Side-chain swaps in a nanobody against a Microthrix toxin

The target is a toxin from Candidatus Microthrix parvicella: MTGPRYELVPAALRHHIDIDDTLHAIDKALSEFHLDAEPPRRPHDRVLVIGPDRSGLLLEVVHIPTDTAYRVIHSMRLRPGTRAKYL

The starting nanobody, numbered sequentially rather than by an antibody scheme: QVQLVESGGGVVQAGGSLRLSCAASGSNVRINGMAWYRQAPGNVRRLVAAIFIFTGRINYEDSVRGRFTISRDNAENTVSLQMNSLKPEDTAIYYCNVNYRREGSDEPYDSWGQGTQVTVSS

Predicted structure:
């Protein structure tokens, strides 16, 4: 049996984070935060992940879980503001 | 606020097992995650294992993967750490951690247990 798959949308590639580093951060997450949906602009619940890339640098990653896959919508180096709020 | 009650530490010989337990209580809170950290003398506190509530994902430090099992009882908001095949290198103070937010807020908070000593003798 297989686990859920990950799908990266174009927005998740905006900050040029390698897909394997993004997946590493999700797999090795230090923290996850449930972000409630905020319709109409954000109609789906999201998960914010803070975790390391393969070299140990922290990323912030946001995904939308679905029944069959996790849709990654954001991946970038952890910003100081995000660090201050969530860590 | 979330209040934590820890139990289960002690002294055991190498190769032995211990089970740590931590019960979390609080009203009007949403728990984001439950975890165990450890701190050996002269070192920083480091993550051992975590359960993330919304996704159900579990993460282990590489040195304990396959030997330790984190589990959660949803009905009691209790997190446990089953520690098998213990080594002297596992000797540390173990801390329960609960990350949460209040209902209606996105502001995260951490609660920490007071810590319990685990000592693995050779």
């Amino acid at each position: 049996m297989t686990g859920p798959r990950y799908e990266l949308v174009p927005a998740a590639l905006r900050h040029h984070i390698d897909i394997d580093d993004t997946l590493h951060a999700i797999d090795k997450a230090l923290s996850e935060f449930h972000l409630d949906a905020e319709p109409p602009r954000r109609p789906h619940d999201r998960v914010l992940v803070i975790g390391p890339d393969r070299s140990g640098l922290l990323l912030e990653v946001v995904h939308i879980p679905t029944d069959t896959a996790y849709r990654v919508i954001h991946s970038m180096r952890l910003r100081p503001g995000t660090r201050a709020k969530y860590l | 606020q979330v209040q934590l009650v820890e139990s289960g530490g002690g002294v055991v010989q190498a190769g032995g097992s211990l089970r740590l337990s931590c019960a979390a209580s609080g009203s009007n809170v949403r728990i984001n995650g439950m975890a165990w950290y450890r701190q050996a003398p002269g070192n920083v506190r480091r993550l051992v294992a975590a359960i993330f509530i919304f996704t159900g994902r579990i993460n282990y430090e590489d040195s304990v993967r396959g030997r330790f099992t984190i589990s959660r009882d949803n009905a009691e908001n209790t997190v446990s750490l089953q520690m098998n095949s213990l080594k002297p290198e596992d000797t540390a103070i173990y801390y329960c951690n609960v990350n949460y937010r209040r209902e209606g807020s996105d502001e995260p908070y951490d609660s920490w247990g007071q810590g319990t000593q685990v000592t693995v003798s050779s």

All structures and outcomes here are computed predictions, not measurements.

Step 1. In the nanobody's CDR3, D106 forms a salt bridge with target K85. What does D106R do?

Result: Predicted affinity falls, so the starting design remains the parent, the best so far on which new swaps are made. R106 only grazes target L35 and Y86. Placing a positive charge near the lysine may contribute to the loss.

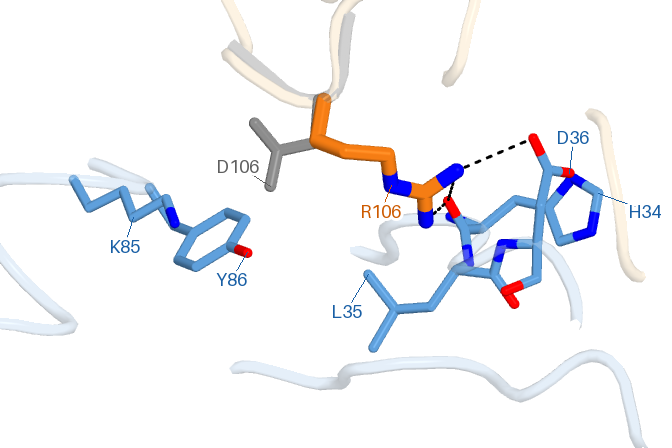
D106R with target H34, L35, D36, K85 and Y86, showing the old side chain in gray, the new in orange and target residues in blue. The close-ups each come from a single predicted structure, whose polar contacts are dashed; the text follows the consensus of the predictions, so the two can differ.

Step 2. F52 in CDR2 lies against target A29, L30, S31 and E32. How does F52H fare?

Result: The modelled interaction gets much weaker, and the swap is dropped. No reliable binding arrangement emerges. The smaller, more polar histidine probably covers this stretch less well than a six-membered aromatic ring.

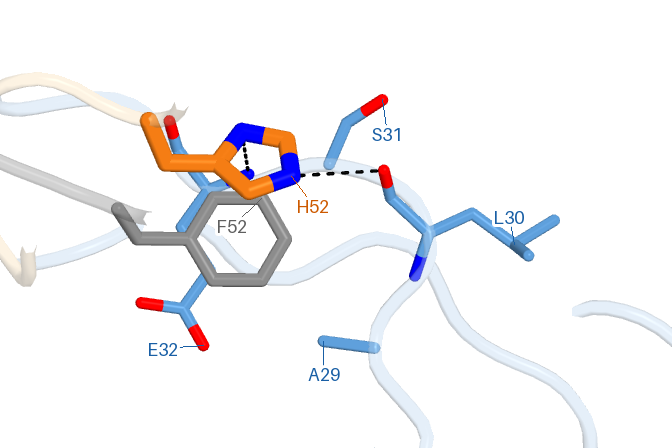
F52H beside target A29, L30, S31 and E32.

Step 3. R57 in CDR2 forms salt bridges with target D27 and E32, rests on I26, and hydrogen-bonds to Y6 and the I26 backbone. Binder D106 pairs with target K85. What follows from R57M with D106Y?

Result: Predicted affinity falls sharply, and the parent stays. The nanobody cannot be placed with confidence. Both swaps remove charges that had partners on the target, a plausible cause, though their shares cannot be separated.

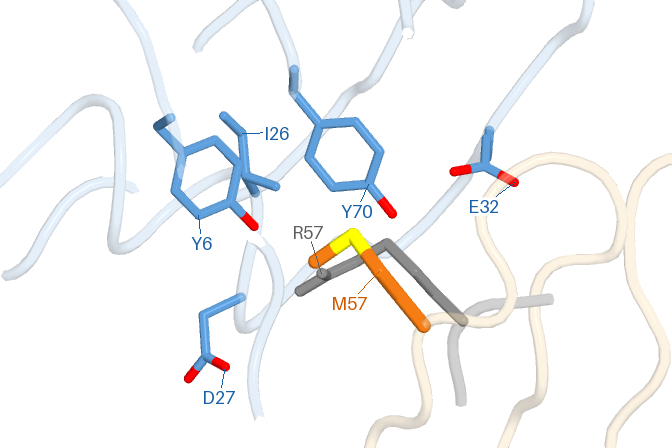
R57M with target Y6, I26, D27, E32 and Y70.

Step 4. R101 in CDR3 hydrogen-bonds to the target's H34 backbone and forms a salt bridge with D36. Does R101K change anything?

Result: Predicted affinity is about the same, and the swap is not kept. Lysine makes the same contacts, suggesting that either positive side chain serves. Meanwhile, binder D106 loses its bridge to target K85 and sits near the acidic D36 and E38, so that bridge alone may not explain step 1.

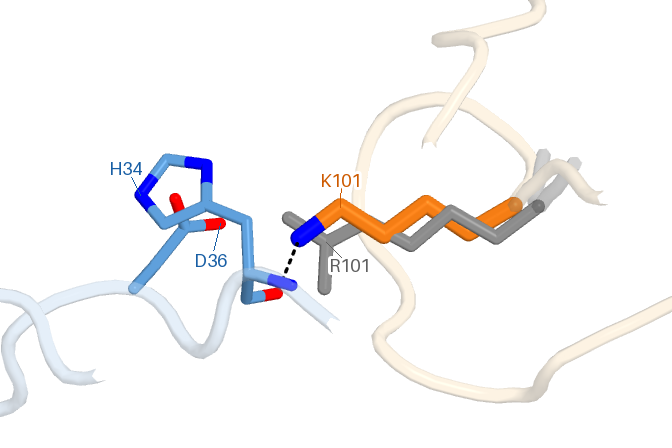
R101K next to target H34 and D36.

Step 5. T55 in CDR2 hydrogen-bonds to target E32 and touches V47, while P108 in CDR3 nestles against target F33, K85 and Y86. What happens with T55P and P108S?

Result: The pair is predicted to impair binding severely and is discarded. The complex has no dependable geometry. Proline removes the hydroxyl at 55 and constrains the loop, and serine offers less nonpolar surface at 108; either could be responsible.

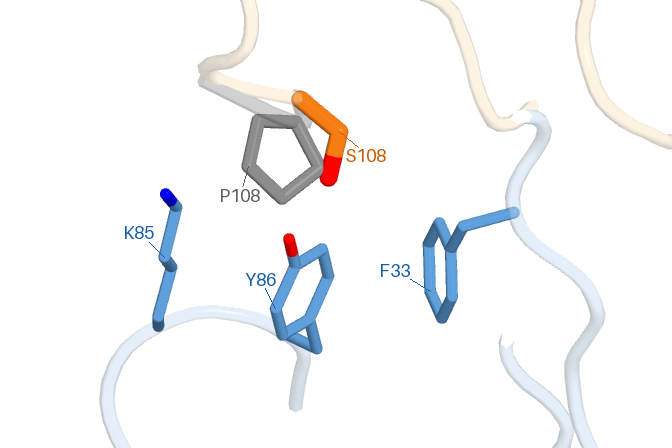
P108S, overlaid on the parent's pose, with target F33, K85 and Y86.

Step 6. N59 in CDR2 leans on target K28 and hydrogen-bonds to the backbone of K28 and A29. What is the effect of N59Y?

Result: Predicted affinity rises, and this variant becomes the parent. Y59 lies against target L30. The old hydrogen bonds disappear, as do binder D62's salt bridge to target K28 and binder F52's contact with target A29. Covering a nonpolar leucine with an aromatic ring appears to outweigh these polar contacts, for which water can compete.

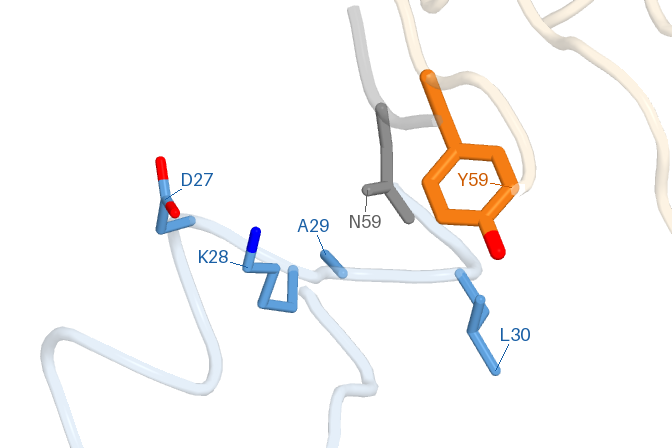
N59Y alongside target D27, K28, A29 and L30.

Step 7. Binder F52 now covers target L30, S31 and E32. Binder R57 touches target A29, hydrogen-bonds to its backbone and pairs with E32. How does the design respond to F52P with R57S?

Result: The modelled interaction weakens greatly, and neither swap is kept. No trustworthy pose is found. Losing both a broad ring and a long positive side chain probably leaves CDR2 little to hold with, and proline may also distort its backbone.

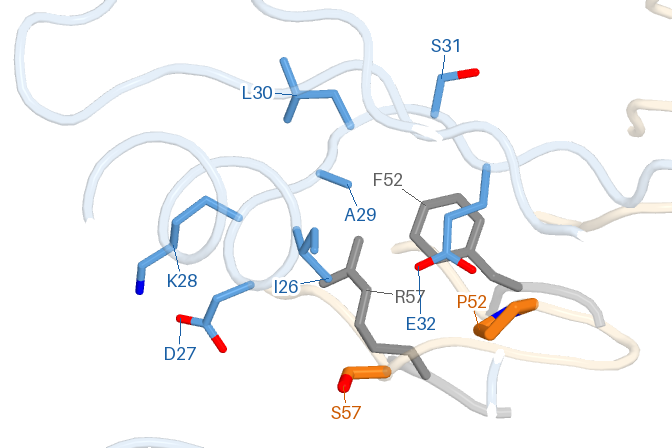
R57S and F52P, placed on the parent's pose, with target residues I26 through E32.

Step 8. N32 in CDR1 contacts target F33. Binder T55 sits against target E32 and V47, hydrogen-bonding to the glutamate. What do N32V and T55V do together?

Result: Predicted affinity drops steeply, leaving the parent in place. The binding position becomes uncertain. Valine resembles threonine in shape but lacks its hydroxyl, so the bond to target E32 may matter, although N32V could also explain the drop.

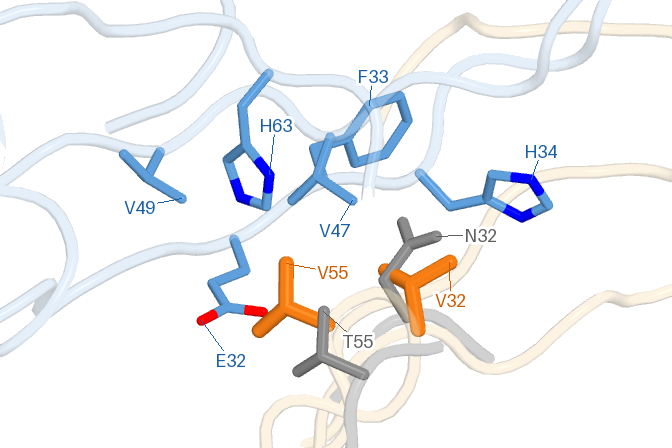
T55V and N32V, superimposed on the parent's pose, with target E32, F33, H34 and V47.

Step 9. Binder R57 engages target A29 and E32, and binder P108 rests on target F33, K85 and Y86. What comes of R57I with P108A?

Result: Binding is predicted to be much impaired, and both swaps are set aside. The model settles on no convincing complex. Isoleucine cannot pair with a glutamate, and alanine lacks proline's rigid ring, so both are possible causes.

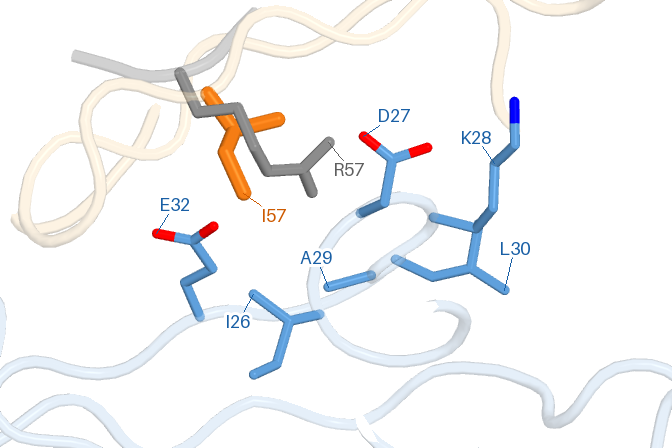
R57I, laid onto the parent's pose, with target I26, D27, K28, A29, L30 and E32.

Step 10. Binder F52 lies over target L30, S31 and E32, while N99 in CDR3 just brushes target F33. How do F52Y and N99K fare?

Result: The modelled interaction gets stronger, and both swaps enter the parent. Y52 rests on target A29, S31 and E32 and hydrogen-bonds to the backbone of A29, L30 and S31. K99 only skims target S31, Y86 and L87. Elsewhere, binder N32 gains a hydrogen bond to the target's H34 backbone, and binder D106 meets target L35 and the D36 backbone. Keeping the ring while adding a hydroxyl is an appealing explanation, but neither swap is tested alone.

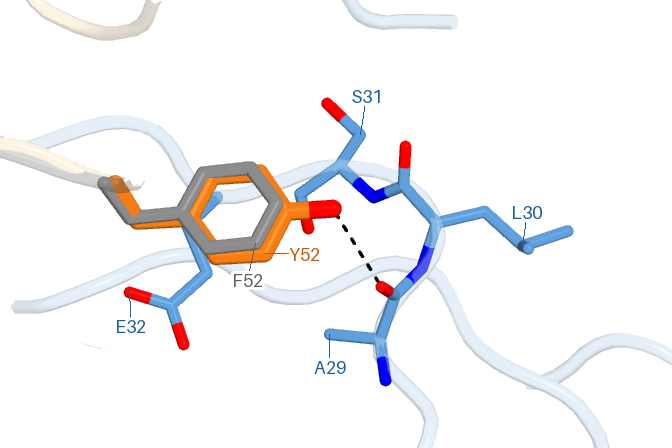
F52Y against target A29, L30, S31 and E32.

Step 11. Binder Y52 lies along target A29 to E32, with hydrogen bonds to the backbone, and Y100 in CDR3 makes marginal contact with target F33. What happens with Y52R and Y100K?

Result: Predicted affinity falls a long way, so the parent is unchanged. No pose can be assigned reliably. Flexible arginine is probably a poor substitute for the ring at 52, though Y100 might also support the shape of its own loop.

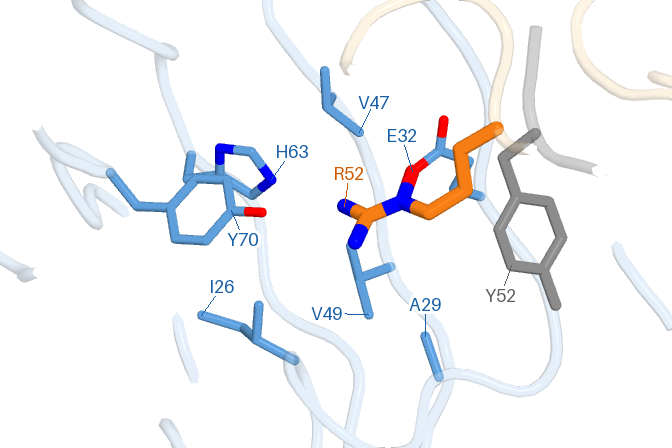
Y52R among target I26, A29, E32, V47, V49, H63 and Y70.

Step 12. Binder D106 now touches target L35 and hydrogen-bonds to the D36 backbone, close to the negative charges of D36 and E38. What does D106R do in this setting?

Result: Predicted affinity holds roughly steady, and aspartate stays. R106 lies against target E38 and forms a salt bridge with it, but approaches the positive R42 and gives up the old contacts. Gains and losses seem to cancel. Unlike in step 1, position 106 has no bridge to target K85 to lose.

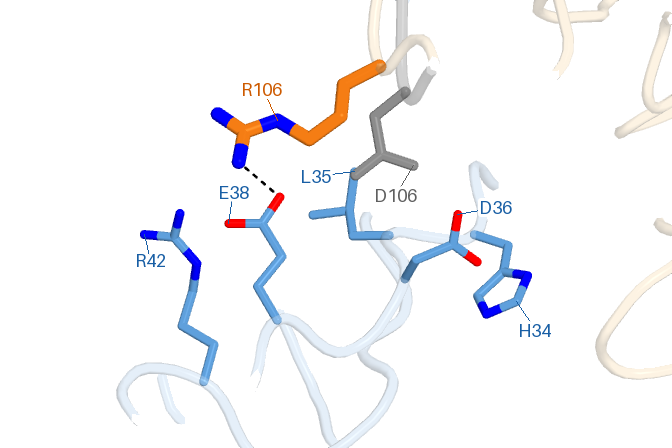
D106R near target H34, L35, D36, E38 and R42.

Step 13. Binder Y52 bonds to the target backbone from A29 to S31. Binder R57 now pairs with target D27 and hydrogen-bonds to its backbone and to Y70. What is the effect of Y52S with R57I?

Result: The modelled interaction becomes far weaker, and the pair is dropped. Where the nanobody sits is unclear. Serine is probably too short to put its hydroxyl where tyrosine does, and isoleucine's side chain offers neither charge nor hydrogen bonds.

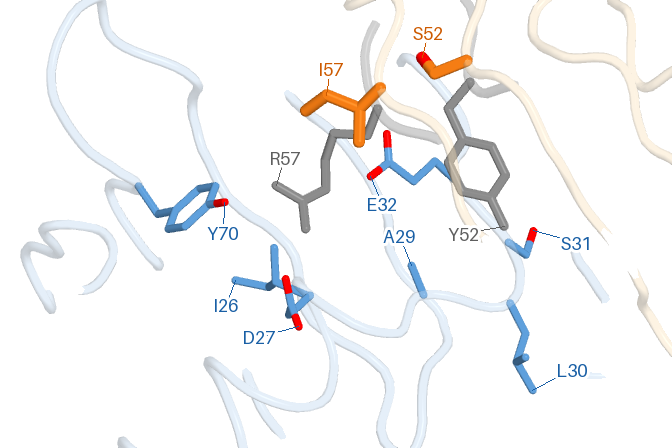
Y52S and R57I, overlaid on the parent's pose, with target D27, A29, L30, S31, E32 and Y70.

Step 14. F54 in CDR2 sits against target H34, V47 and P65, and binder Y59 covers target L30. How does F54L with Y59F turn out?

Result: These swaps are predicted to impair binding greatly and are not carried forward. L54 still reaches target H34 and V47 but not P65, F59 stays on target L30, and binder T55 no longer presses against target E32. Such modest changes do not fully explain so large a loss. The ring at 54, the hydroxyl at 59, or both may matter.

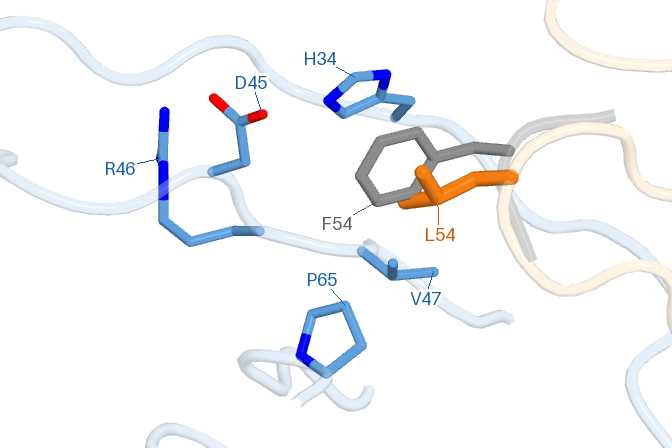
F54L with target H34, D45, R46, V47 and P65.

Step 15. G33 in CDR1 has no consistent target contact. Binder R101 rests on target F33, hydrogen-bonds to the H34 backbone and side chain, and pairs with D36. What do G33S and R101K do?

Result: Predicted affinity rises, and both swaps join the parent. K101 keeps arginine's contacts, S33 has no lasting contact either, and binder D106 now also lies against target D36. These contacts do not clearly explain the gain. R101K made little difference in step 4, hinting that serine helps shape CDR1, but that comparison involved another parent.

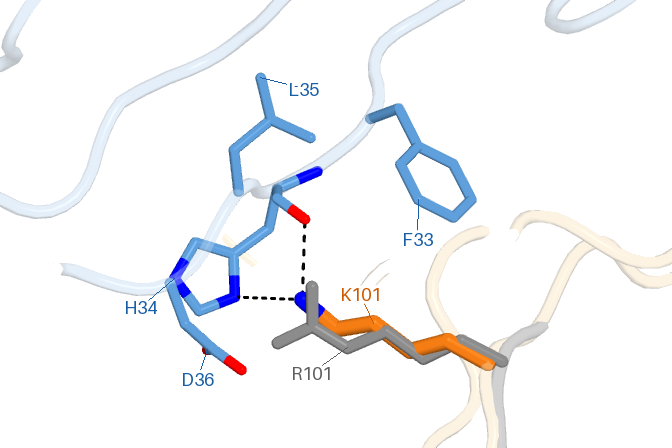
R101K beside target F33, H34, L35 and D36.

Step 16. Binder D106 touches target L35 and D36 and bonds to the D36 backbone, still near the charges of D36 and E38. How does this parent respond to D106R?

Result: The modelled interaction is essentially unchanged, and the swap is left out. R106 contacts target E38 and forms a salt bridge with it, while binder K101 settles against target H34. The better charge match seems only to compensate for the contacts surrendered.

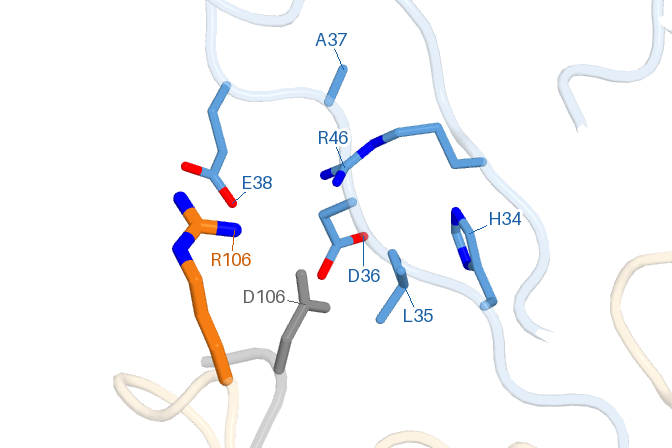
D106R with target H34, L35, D36, A37, E38 and R46.

Step 17. I31 in CDR1 makes no persistent contact with the target, and binder D106 remains on target L35 and D36. What happens when I31Y accompanies D106R?

Result: Predicted affinity stays about level, and neither swap is adopted. Y31 finds no steady partner, and R106 again pairs with target E38. Compared with step 16, the tyrosine adds nothing evident, probably because it lies outside the contact surface.

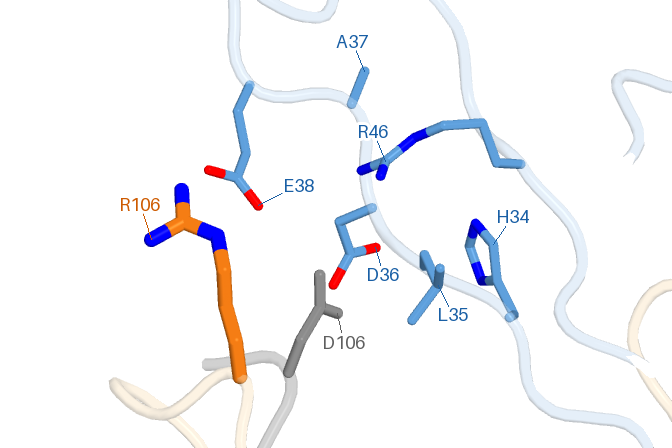
D106R in the I31Y variant, with target H34 through E38 and R46.

The best design overall comes from step 15 and carries G33S, F52Y, N59Y, N99K and R101K. Its predicted binding is far stronger than the starting design's, and its interface is modelled with confidence.

Its sequence is: QVQLVESGGGVVQAGGSLRLSCAASGSNVRINSMAWYRQAPGNVRRLVAAIYIFTGRIYYEDSVRGRFTISRDNAENTVSLQMNSLKPEDTAIYYCNVKYKREGSDEPYDSWGQGTQVTVSS

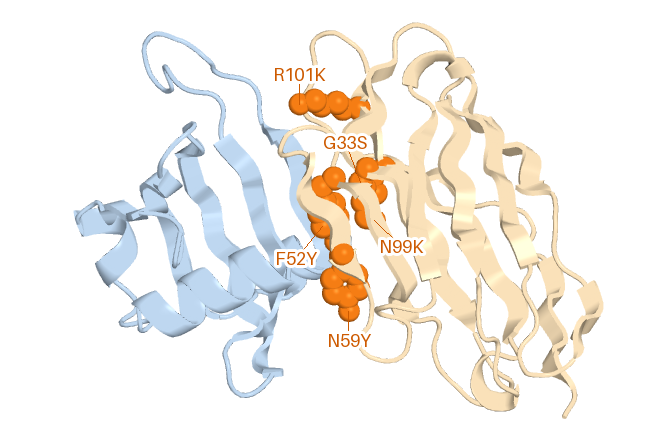
The whole final complex, with the target in pale blue, the nanobody in pale orange and side chains that differ from the start as orange spheres.

The predictions favor a binder that covers target I26 to D36 with aromatic rings, backbone hydrogen bonds and well-placed positive charges. In CDR2, that means tyrosine at 52 to reach the target backbone around A29 and L30, tyrosine at 59 over target L30, and phenylalanine at 54 against target H34 and V47. The best design also retains T55, whose hydroxyl suits target E32, and R57, which pairs with target D27 and E32. Support for keeping 54, 55 and 57 comes only from combined swaps.

In the other loops, the predictions favor lysine or arginine at 101, facing target H34 and D36. They also favor, again from combined swaps, keeping N32 by target F33 and H34, and P108 against target F33, K85 and Y86. Position 106 depends on context: arginine impairs predicted binding at the start and makes little difference later. The changes to avoid are replacing the six-membered ring at 52, removing the charge at 57, and paired swaps that strip rings or hydrogen-bonding groups from the interface, even when they look conservative.